User: The target is the D-alanyl carrier protein from Dellaglioa algida, and the binder is a nanobody. How does the starting design sit on it?

Target: MNTKDKVLEILENTTDSAEVRNNLDINIFDEGLLDSMGSIQLILELQNELGIDIPISEFERSEWATPNLIIAKVESMI

Starting design: QVKLEESGGGLVQAGGSLRLSCAASGSTSGNYFIGWFRQAPGKEREFVADIQTSDGSTYYADSVKGRFTIYRDNYKNTVYLQMNSLKPEDTAVYYCNALVLANLQDYWGQGTQVTVSS

Predicted complex (target, then binder):
């Protein structure tokens, strides 16, 4: 499973929504799919499943707001 | 350590407006979510809205979207909740909350009462 597919799987699980696979530009915060704690859970899950280090203290919702943004961010860390 | 002091609660008629303030002091230079929860009598505390200090992004509970606006004054380290079109079901104690991302610690204010009469 490539990185994009793993990220989308994690997103679908943490948001409990298939919309993240259907619209890669959906804003997951504006659409109410993740709250503040859910954002932290997403980051931790990405770290665990992909073996990357994401500095939570530097997390900004605006940089992680869509599936496409998250995929690009994660791919830059691998 | 973050210290939170709420103000601005009160009694208002349905359809009215109030603005809550939460002044933050102490170790406030970091990245954190700051905002509001509320608790009505006999109910669990529920999320209302927050703002992230690093990017200004906001998030709202569905029940308040379009009626409430959260915003921050960076110079005063104060977060405001503008509550418009108030309904009796908005009656609750409103608590300021800060979740500091560096250590994932929650800090809470003592609460301010909002009462909306019909």
């Amino acid at each position: 499973m490539n990185t994009k597919d793993k990220v989308l799987e994690i997103l679908e699980n943490t948001t409990d929504s298939a919309e993240v696979r259907n619209n890669l530009d959906i804003n997951i915060f504006d659409e109410g799919l993740l709250d503040s704690m859910g954002s932290i859970q997403l980051i931790l899950e990405l770290q665990n499943e992909l073996g990357i280090d994401i500095p939570i203290s530097e997390f900004e919702r605006s940089e992680w707001a869509t599936p496409n943004l998250i995929i690009a961010k994660v791919e830059s860390m691998i | 350590q973050v210290k939170l002091e709420e103000s601005g609660g009160g009694l208002v008629q349905a359809g009215g407006s109030l603005r809550l303030s939460c002044a933050a002091s102490g170790s406030t230079s970091g990245n954190y979510f700051i905002g509001w929860f509320r608790q009505a009598p006999g109910k669990e505390r529920e999320f209302v809205a927050d703002i992230q200090t690093s990017d200004g992004s906001t998030y709202y509970a569905d029940s308040v979207k379009g009626r409430f606006t959260i915003y921050r004054d960076n110079y005063k380290n104060t977060v405001y909740l503008q509550m418009n079109s108030l309904k009796p079901e908005d009656t609750a104690v409103y608590y300021c909350n800060a979740l500091v991302l560096a250590n994932l610690q929650d800090y809470w204010g003592q609460g301010t009462q909002v009462t909306v009469s019909s």

Advisor: Every structure and outcome here is computed, and none is measured. Numbering runs sequentially along each chain.

In CDR1, binder N31 hydrogen-bonds to the backbone of target S57 and F59, while binder F33 rests against target S36, F59 and R61. In CDR2, binder D50 forms a salt bridge with target R61, and binder Q52, S54, D55 and S57 make hydrogen bonds along target F59 to S62. Binder Y59 lies against target F29, G32, L34 and D35. The CDR3 leucines L101 and L104 cover target I40, and framework K65 bonds to the backbone of target D30.

User: Call the best design so far the parent. What does F33S/L104F do to it?

Advisor: This candidate is far inferior by the score. It has no reliable pose, so only the old contacts can guide us. Serine probably cannot fill the space the binder's ring occupies against target S36, F59 and R61, and phenylalanine may crowd target I40. Either substitution could be responsible.

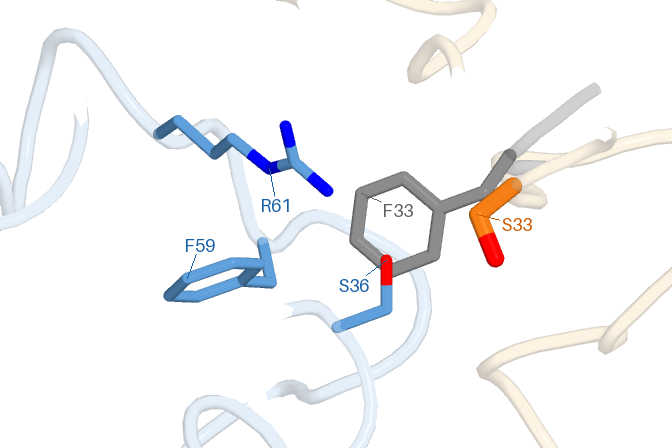
F33S beside target S36, F59 and R61, with the old side chain gray, the new one orange and target residues blue. In every panel, a dashed line is a polar contact in that particular model; the description keeps to bonds found in a majority of the models.

User: What about Q52L/S57I?

Advisor: It is superior by the score and becomes the parent. Binder Q52 bonds to the backbone of target F59 and R61, whereas leucine packs against target F59, E60 and R61. Binder I57 gives up one of serine's hydrogen bonds to target R61, keeps the backbone one, and leans on target R61 and S62.

Nearby, binder S54 trades target E60 for the backbone of target F59, binder Y59 gains contacts with target L34 and R61, and binder D50 loses its bond to target S36. Arginine has a long hydrocarbon stem, which may explain why nonpolar neighbors suit it, though the two substitutions share the credit.

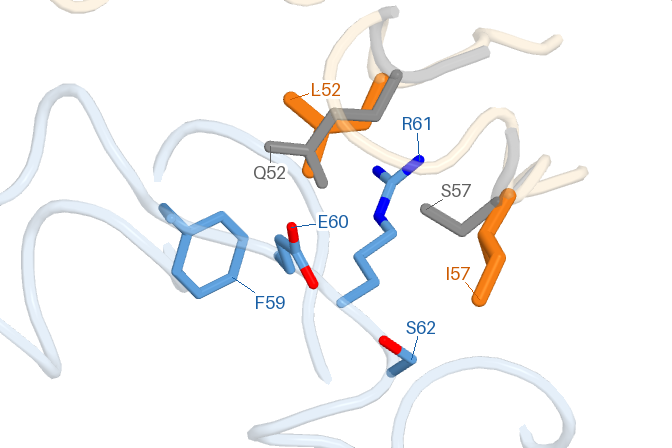
Q52L/S57I with target F59, E60, R61 and S62.

User: How does L52R/L99A fare?

Advisor: By the score it is far inferior, with no dependable pose. Arginine would put a positive charge near target R61 in place of leucine's packing. Binder L99, in CDR3, touches target I40 in the parent, and alanine may be too short to reach.

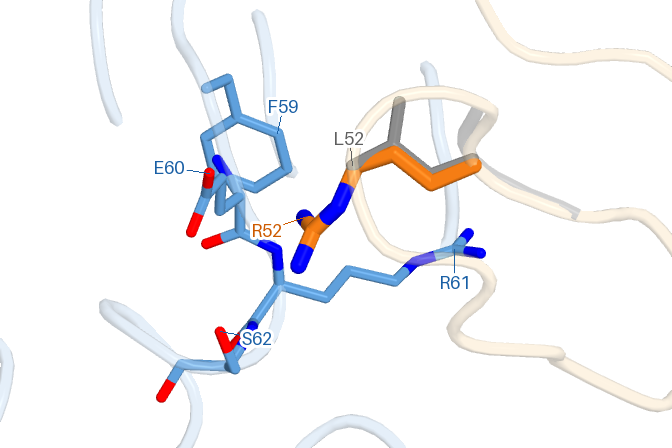
L52R overlaid on the parent's pose, with target F59 to S62.

User: And F33L/A102L?

Advisor: That is far inferior by the score too, and its placement is uncertain. Leucine is hydrophobic but lacks the flat ring that meets target S36, F59 and R61. Binder A102 only grazes target S57, so a larger residue there might also be at fault.

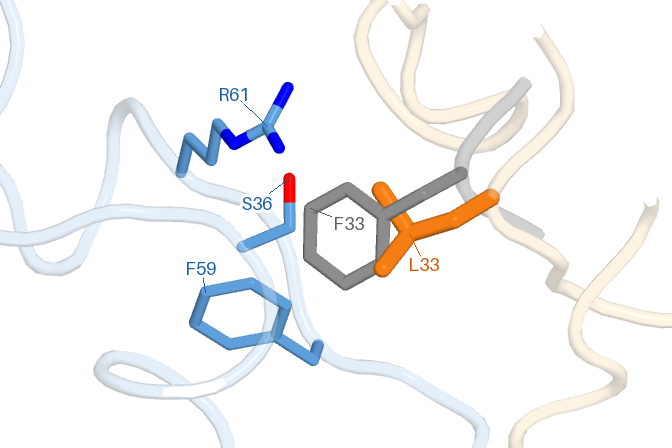
F33L with target S36, F59 and R61.

User: What happens with I34V/A102G?

Advisor: The candidate is superior by the score, so both substitutions carry forward. Binder position 34 has no stable target contact either way, and G102 grazes target S57 as alanine does. The gains lie elsewhere: binder L101 now packs against target I56 and F59, and binder D55 against target R61. The smaller residues may let the loops settle closer.

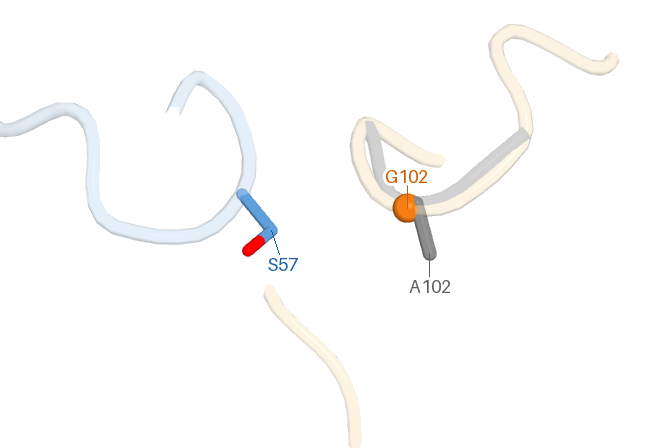
A102G beside target S57.

User: What does G56D/N103T do?

Advisor: It is about level by the score, and the parent stays. Neither binder position, in CDR2 or CDR3, holds a lasting contact with the target before or after.

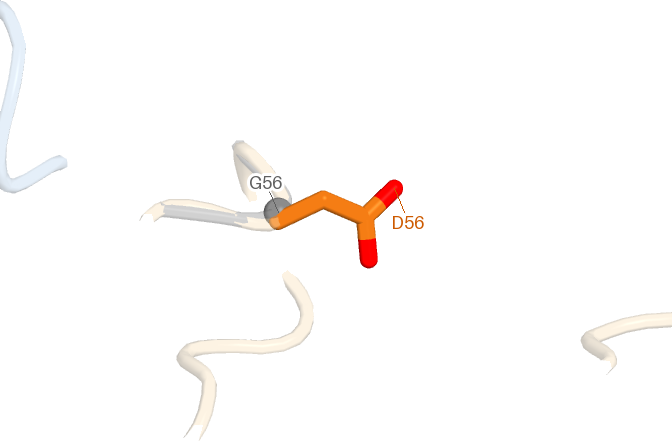
G56D, with no target residue near enough to draw.

User: How about F33E/L99Y?

Advisor: The score makes it far inferior, and no trustworthy pose emerges. Glutamate could in principle pair with target R61, but it removes the ring lying against target F59. Tyrosine may also be too bulky for leucine's place at target I40.

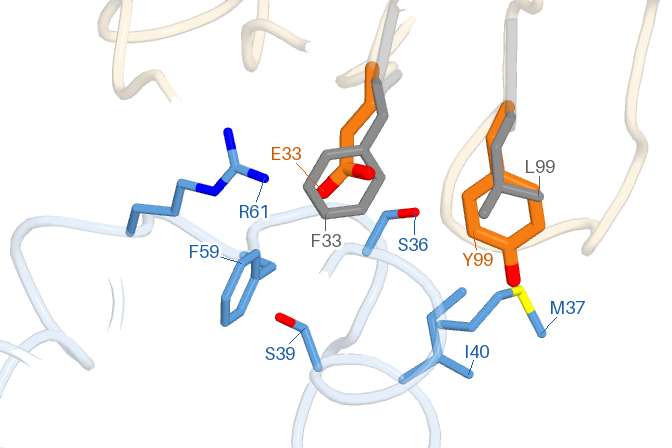
F33E/L99Y overlaid on the parent's pose, with target S36, I40, F59 and R61.

User: And N31Y/L99Y?

Advisor: Again the candidate is far inferior by the score, with its pose unresolved. Binder N31 has a small amide suited to bonding with the backbone of target S57 and F59, which tyrosine is unlikely to mimic. Since L99Y recurs near target I40, N31Y cannot be judged alone.

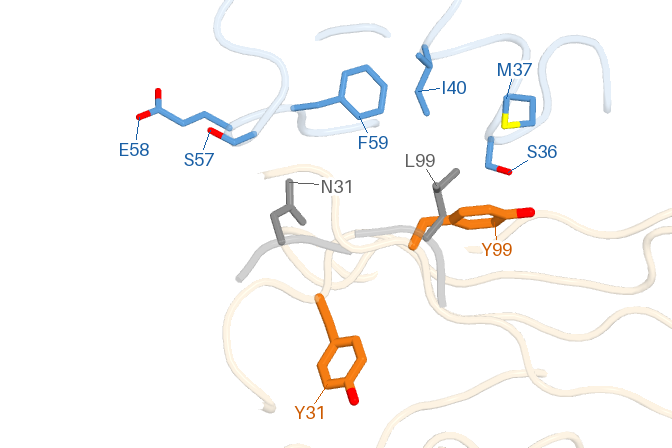
N31Y/L99Y overlaid on the parent's pose, with target I40, S57 and F59.

User: What comes of Y32M/G56D/D106E?

Advisor: This one is superior by the score and takes over as the parent. None of these binder positions contacts the target consistently, before or after, and binder I57 loses its packing on target S62. The contacts do not explain the gain.

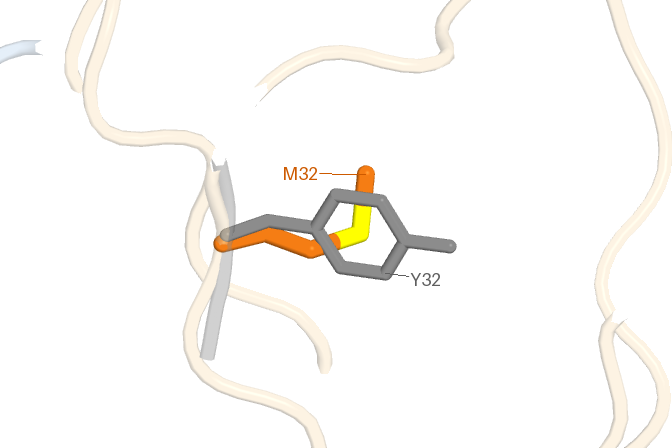
Y32M, with no target residue close enough to show.

User: What about I51P/L99T?

Advisor: It comes out far inferior by the score and lacks a credible pose. Binder I51 hardly reaches target R61, but proline could distort the backbone between binder D50 and L52, which both engage it. Threonine offers target I40 less nonpolar surface than leucine.

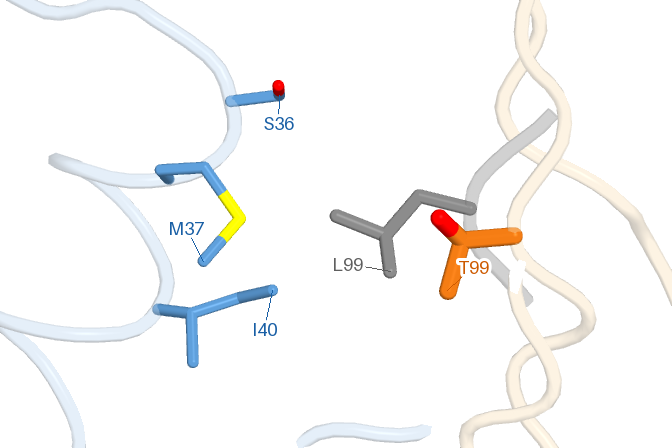
L99T overlaid on the parent's pose, with target S36, M37 and I40.

User: How does L99N/L101W do?

Advisor: Far inferior by the score, it also has no settled pose. In the parent both binder leucines meet target I40, and L101 also meets target F59. Asparagine brings polarity to this greasy patch, while tryptophan may be too large for it.

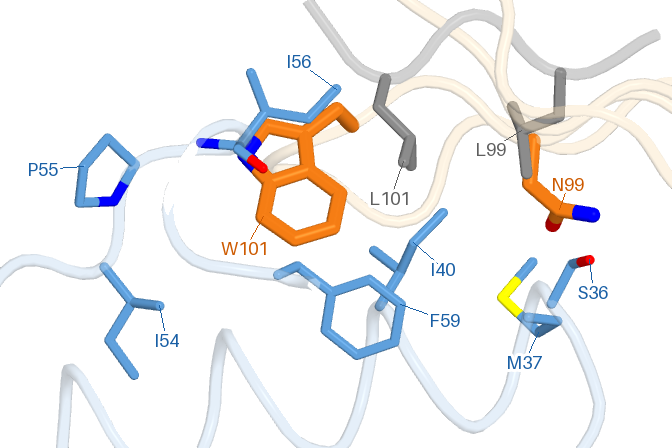
L99N/L101W with target M37, I40, I56 and F59.

User: And D50F/L101D?

Advisor: The score ranks it far inferior, and the complex cannot be placed reliably. Phenylalanine cannot make binder D50's salt bridge with target R61. Aspartate at binder position 101 would set a charge against target I40 and F59, where shedding water is probably costly.

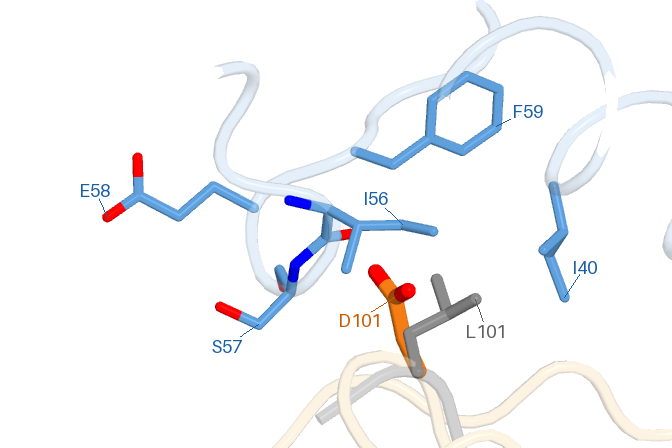
L101D overlaid on the parent's pose, with target I40, I56 and F59.

User: What is the result of I51E/I57W?

Advisor: It is far inferior by the score. Binder W57 keeps the backbone bond and packing at target R61 and spreads onto target N27, F29, S62 and A65, while binder D50 regains its bond to target S36. However, binder L52 and D55 stop packing on target R61, and binder Y59 loses its bond to target L34.

The large ring may displace its neighbors, or E51, which still only brushes the target, may unsettle the nanobody. A wider footprint does not ensure stronger predicted binding.

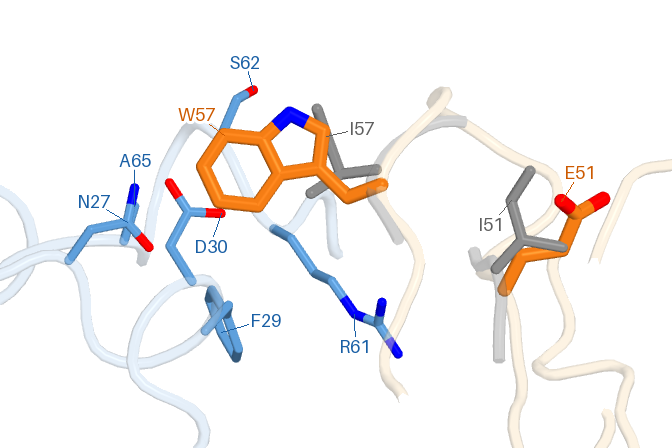
I51E/I57W with target N27, F29, R61, S62 and A65.

User: What about V34I/L52Q/I57S?

Advisor: This return to three starting residues is inferior by the score. Binder Q52 and S57 recover their hydrogen bonds, and binder S54 switches back to target E60. Binder positions 52, 55, 57 and 59 all lose their packing on target R61, while I34 stays clear of the target. That supports the inference that enclosing this arginine is worth more than the polar bonds.

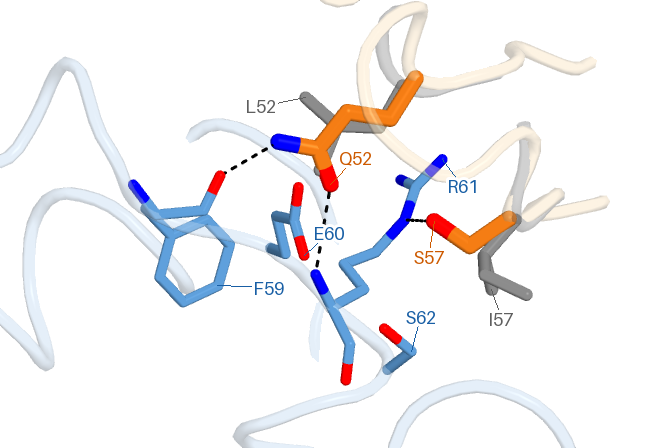
L52Q/I57S with target F59 to S62.

User: How does D50L/Y59K/L99D compare?

Advisor: It is far inferior by the score, without a convincing pose. The binder gives up the acid paired with target R61 and puts a charge beside target I40. It also loses Y59, which packs against target F29, G32, L34, D35 and R61 and bonds to the backbone from target G32 to D35. Any of these changes might be enough.

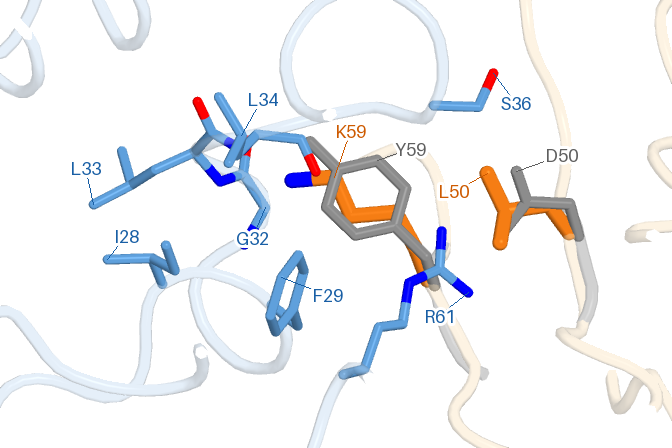
D50L/Y59K overlaid on the parent's pose, with target F29, G32, L34 and R61.

User: And Y59F/L101F?

Advisor: By the score this candidate is far inferior, and its pose is in doubt. Y59F removes only a hydroxyl, but that group probably anchors the ring to the backbone of the target's G32 to D35 loop. A rigid ring at binder position 101 may also fit poorly against target I40 and F59.

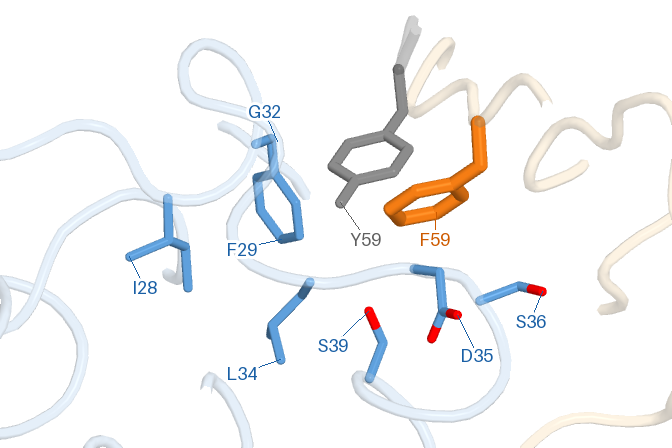
Y59F with target F29, G32, L34 and D35.

User: What does I51Y/Y59V give?

Advisor: It gives a candidate far inferior by the score. Binder V59 still touches target F29 and R61 but loses tyrosine's packing and hydrogen bonds along target G32 to D35. New contacts, binder F47 on target D35 and binder I57 on target S62, apparently do not compensate. Binder Y51 just skims target R61, though it could do harm within the nanobody.

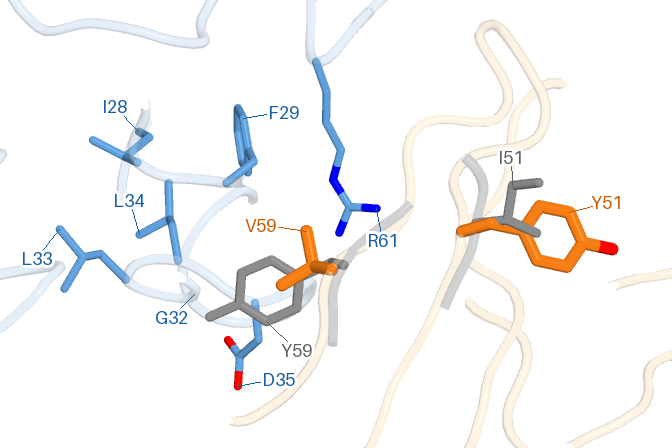
I51Y/Y59V with target F29, G32 to D35, and R61.

User: How about L52F/D55Y/L99V?

Advisor: The score puts it far inferior, with no firm pose. Binder D55 sits near the like-charged target E60, but it also packs there and bonds to the backbone of target R61 and S62. Two new rings may crowd this loop, and valine shortens the binder's reach toward target I40.

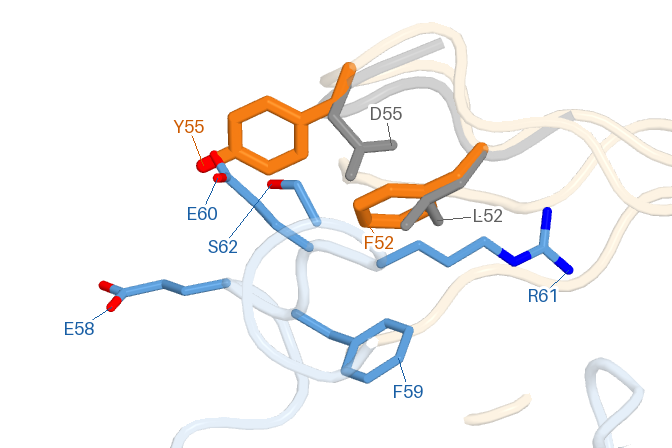
L52F/D55Y overlaid on the parent's pose, with target E58 to S62.

User: And I51D/D55K?

Advisor: It is far inferior by the score and yields no reliable pose. Lysine could complement target E60, but it cannot accept backbone hydrogen bonds as aspartate can, and it might repel target R61. Aspartate at binder position 51, which has little target contact, may instead disturb the fold.

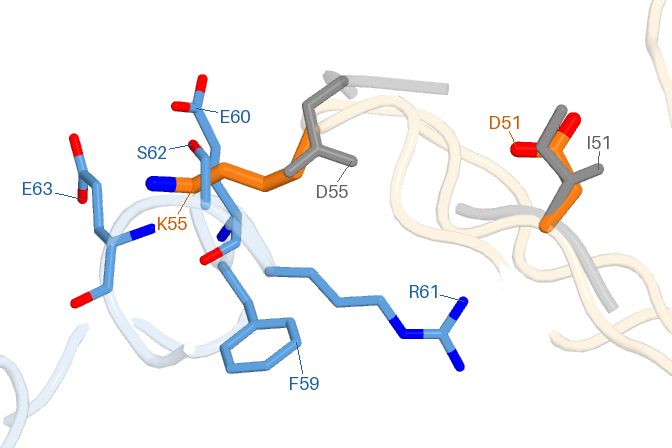
I51D/D55K overlaid on the parent's pose, with target F59 to E63.

User: Which design is best overall?

Advisor: It is the parent carrying Y32M/I34V/Q52L/G56D/S57I/A102G/D106E. It is far superior to the start by the score, and its interface is predicted with confidence.

Final design: QVKLEESGGGLVQAGGSLRLSCAASGSTSGNMFVGWFRQAPGKEREFVADILTSDDITYYADSVKGRFTIYRDNYKNTVYLQMNSLKPEDTAVYYCNALVLGNLQEYWGQGTQVTVSS

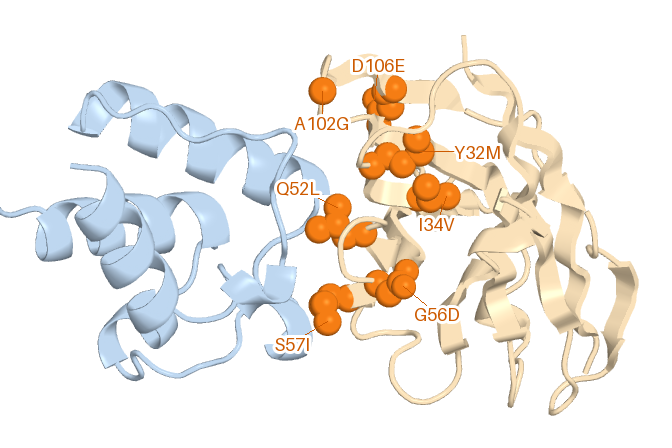
The final complex, with the target pale blue, the binder pale orange and side chains that differ from the start as orange spheres.

User: What does this target want from a binder?

Advisor: The predictions favor surrounding target R61 with an acid at binder position 50, an aromatic ring at 33, and medium-sized aliphatic residues at 52 and 57. They favor tyrosine at binder position 59 for the target's G32 to D35 loop, and leucines at binder 99, 101 and 104 over target I40. Small polar residues, binder N31, S54 and D55, suit the exposed backbone from target S57 to S62, while binder K65 reaches that of target D30.

They disfavor charge or a changed side-chain size against target I40, bulky rings around target R61, and replacing binder F33, D50, I51, D55 or Y59. Every substitution here comes with at least one other, so these preferences describe combinations more securely than single residues.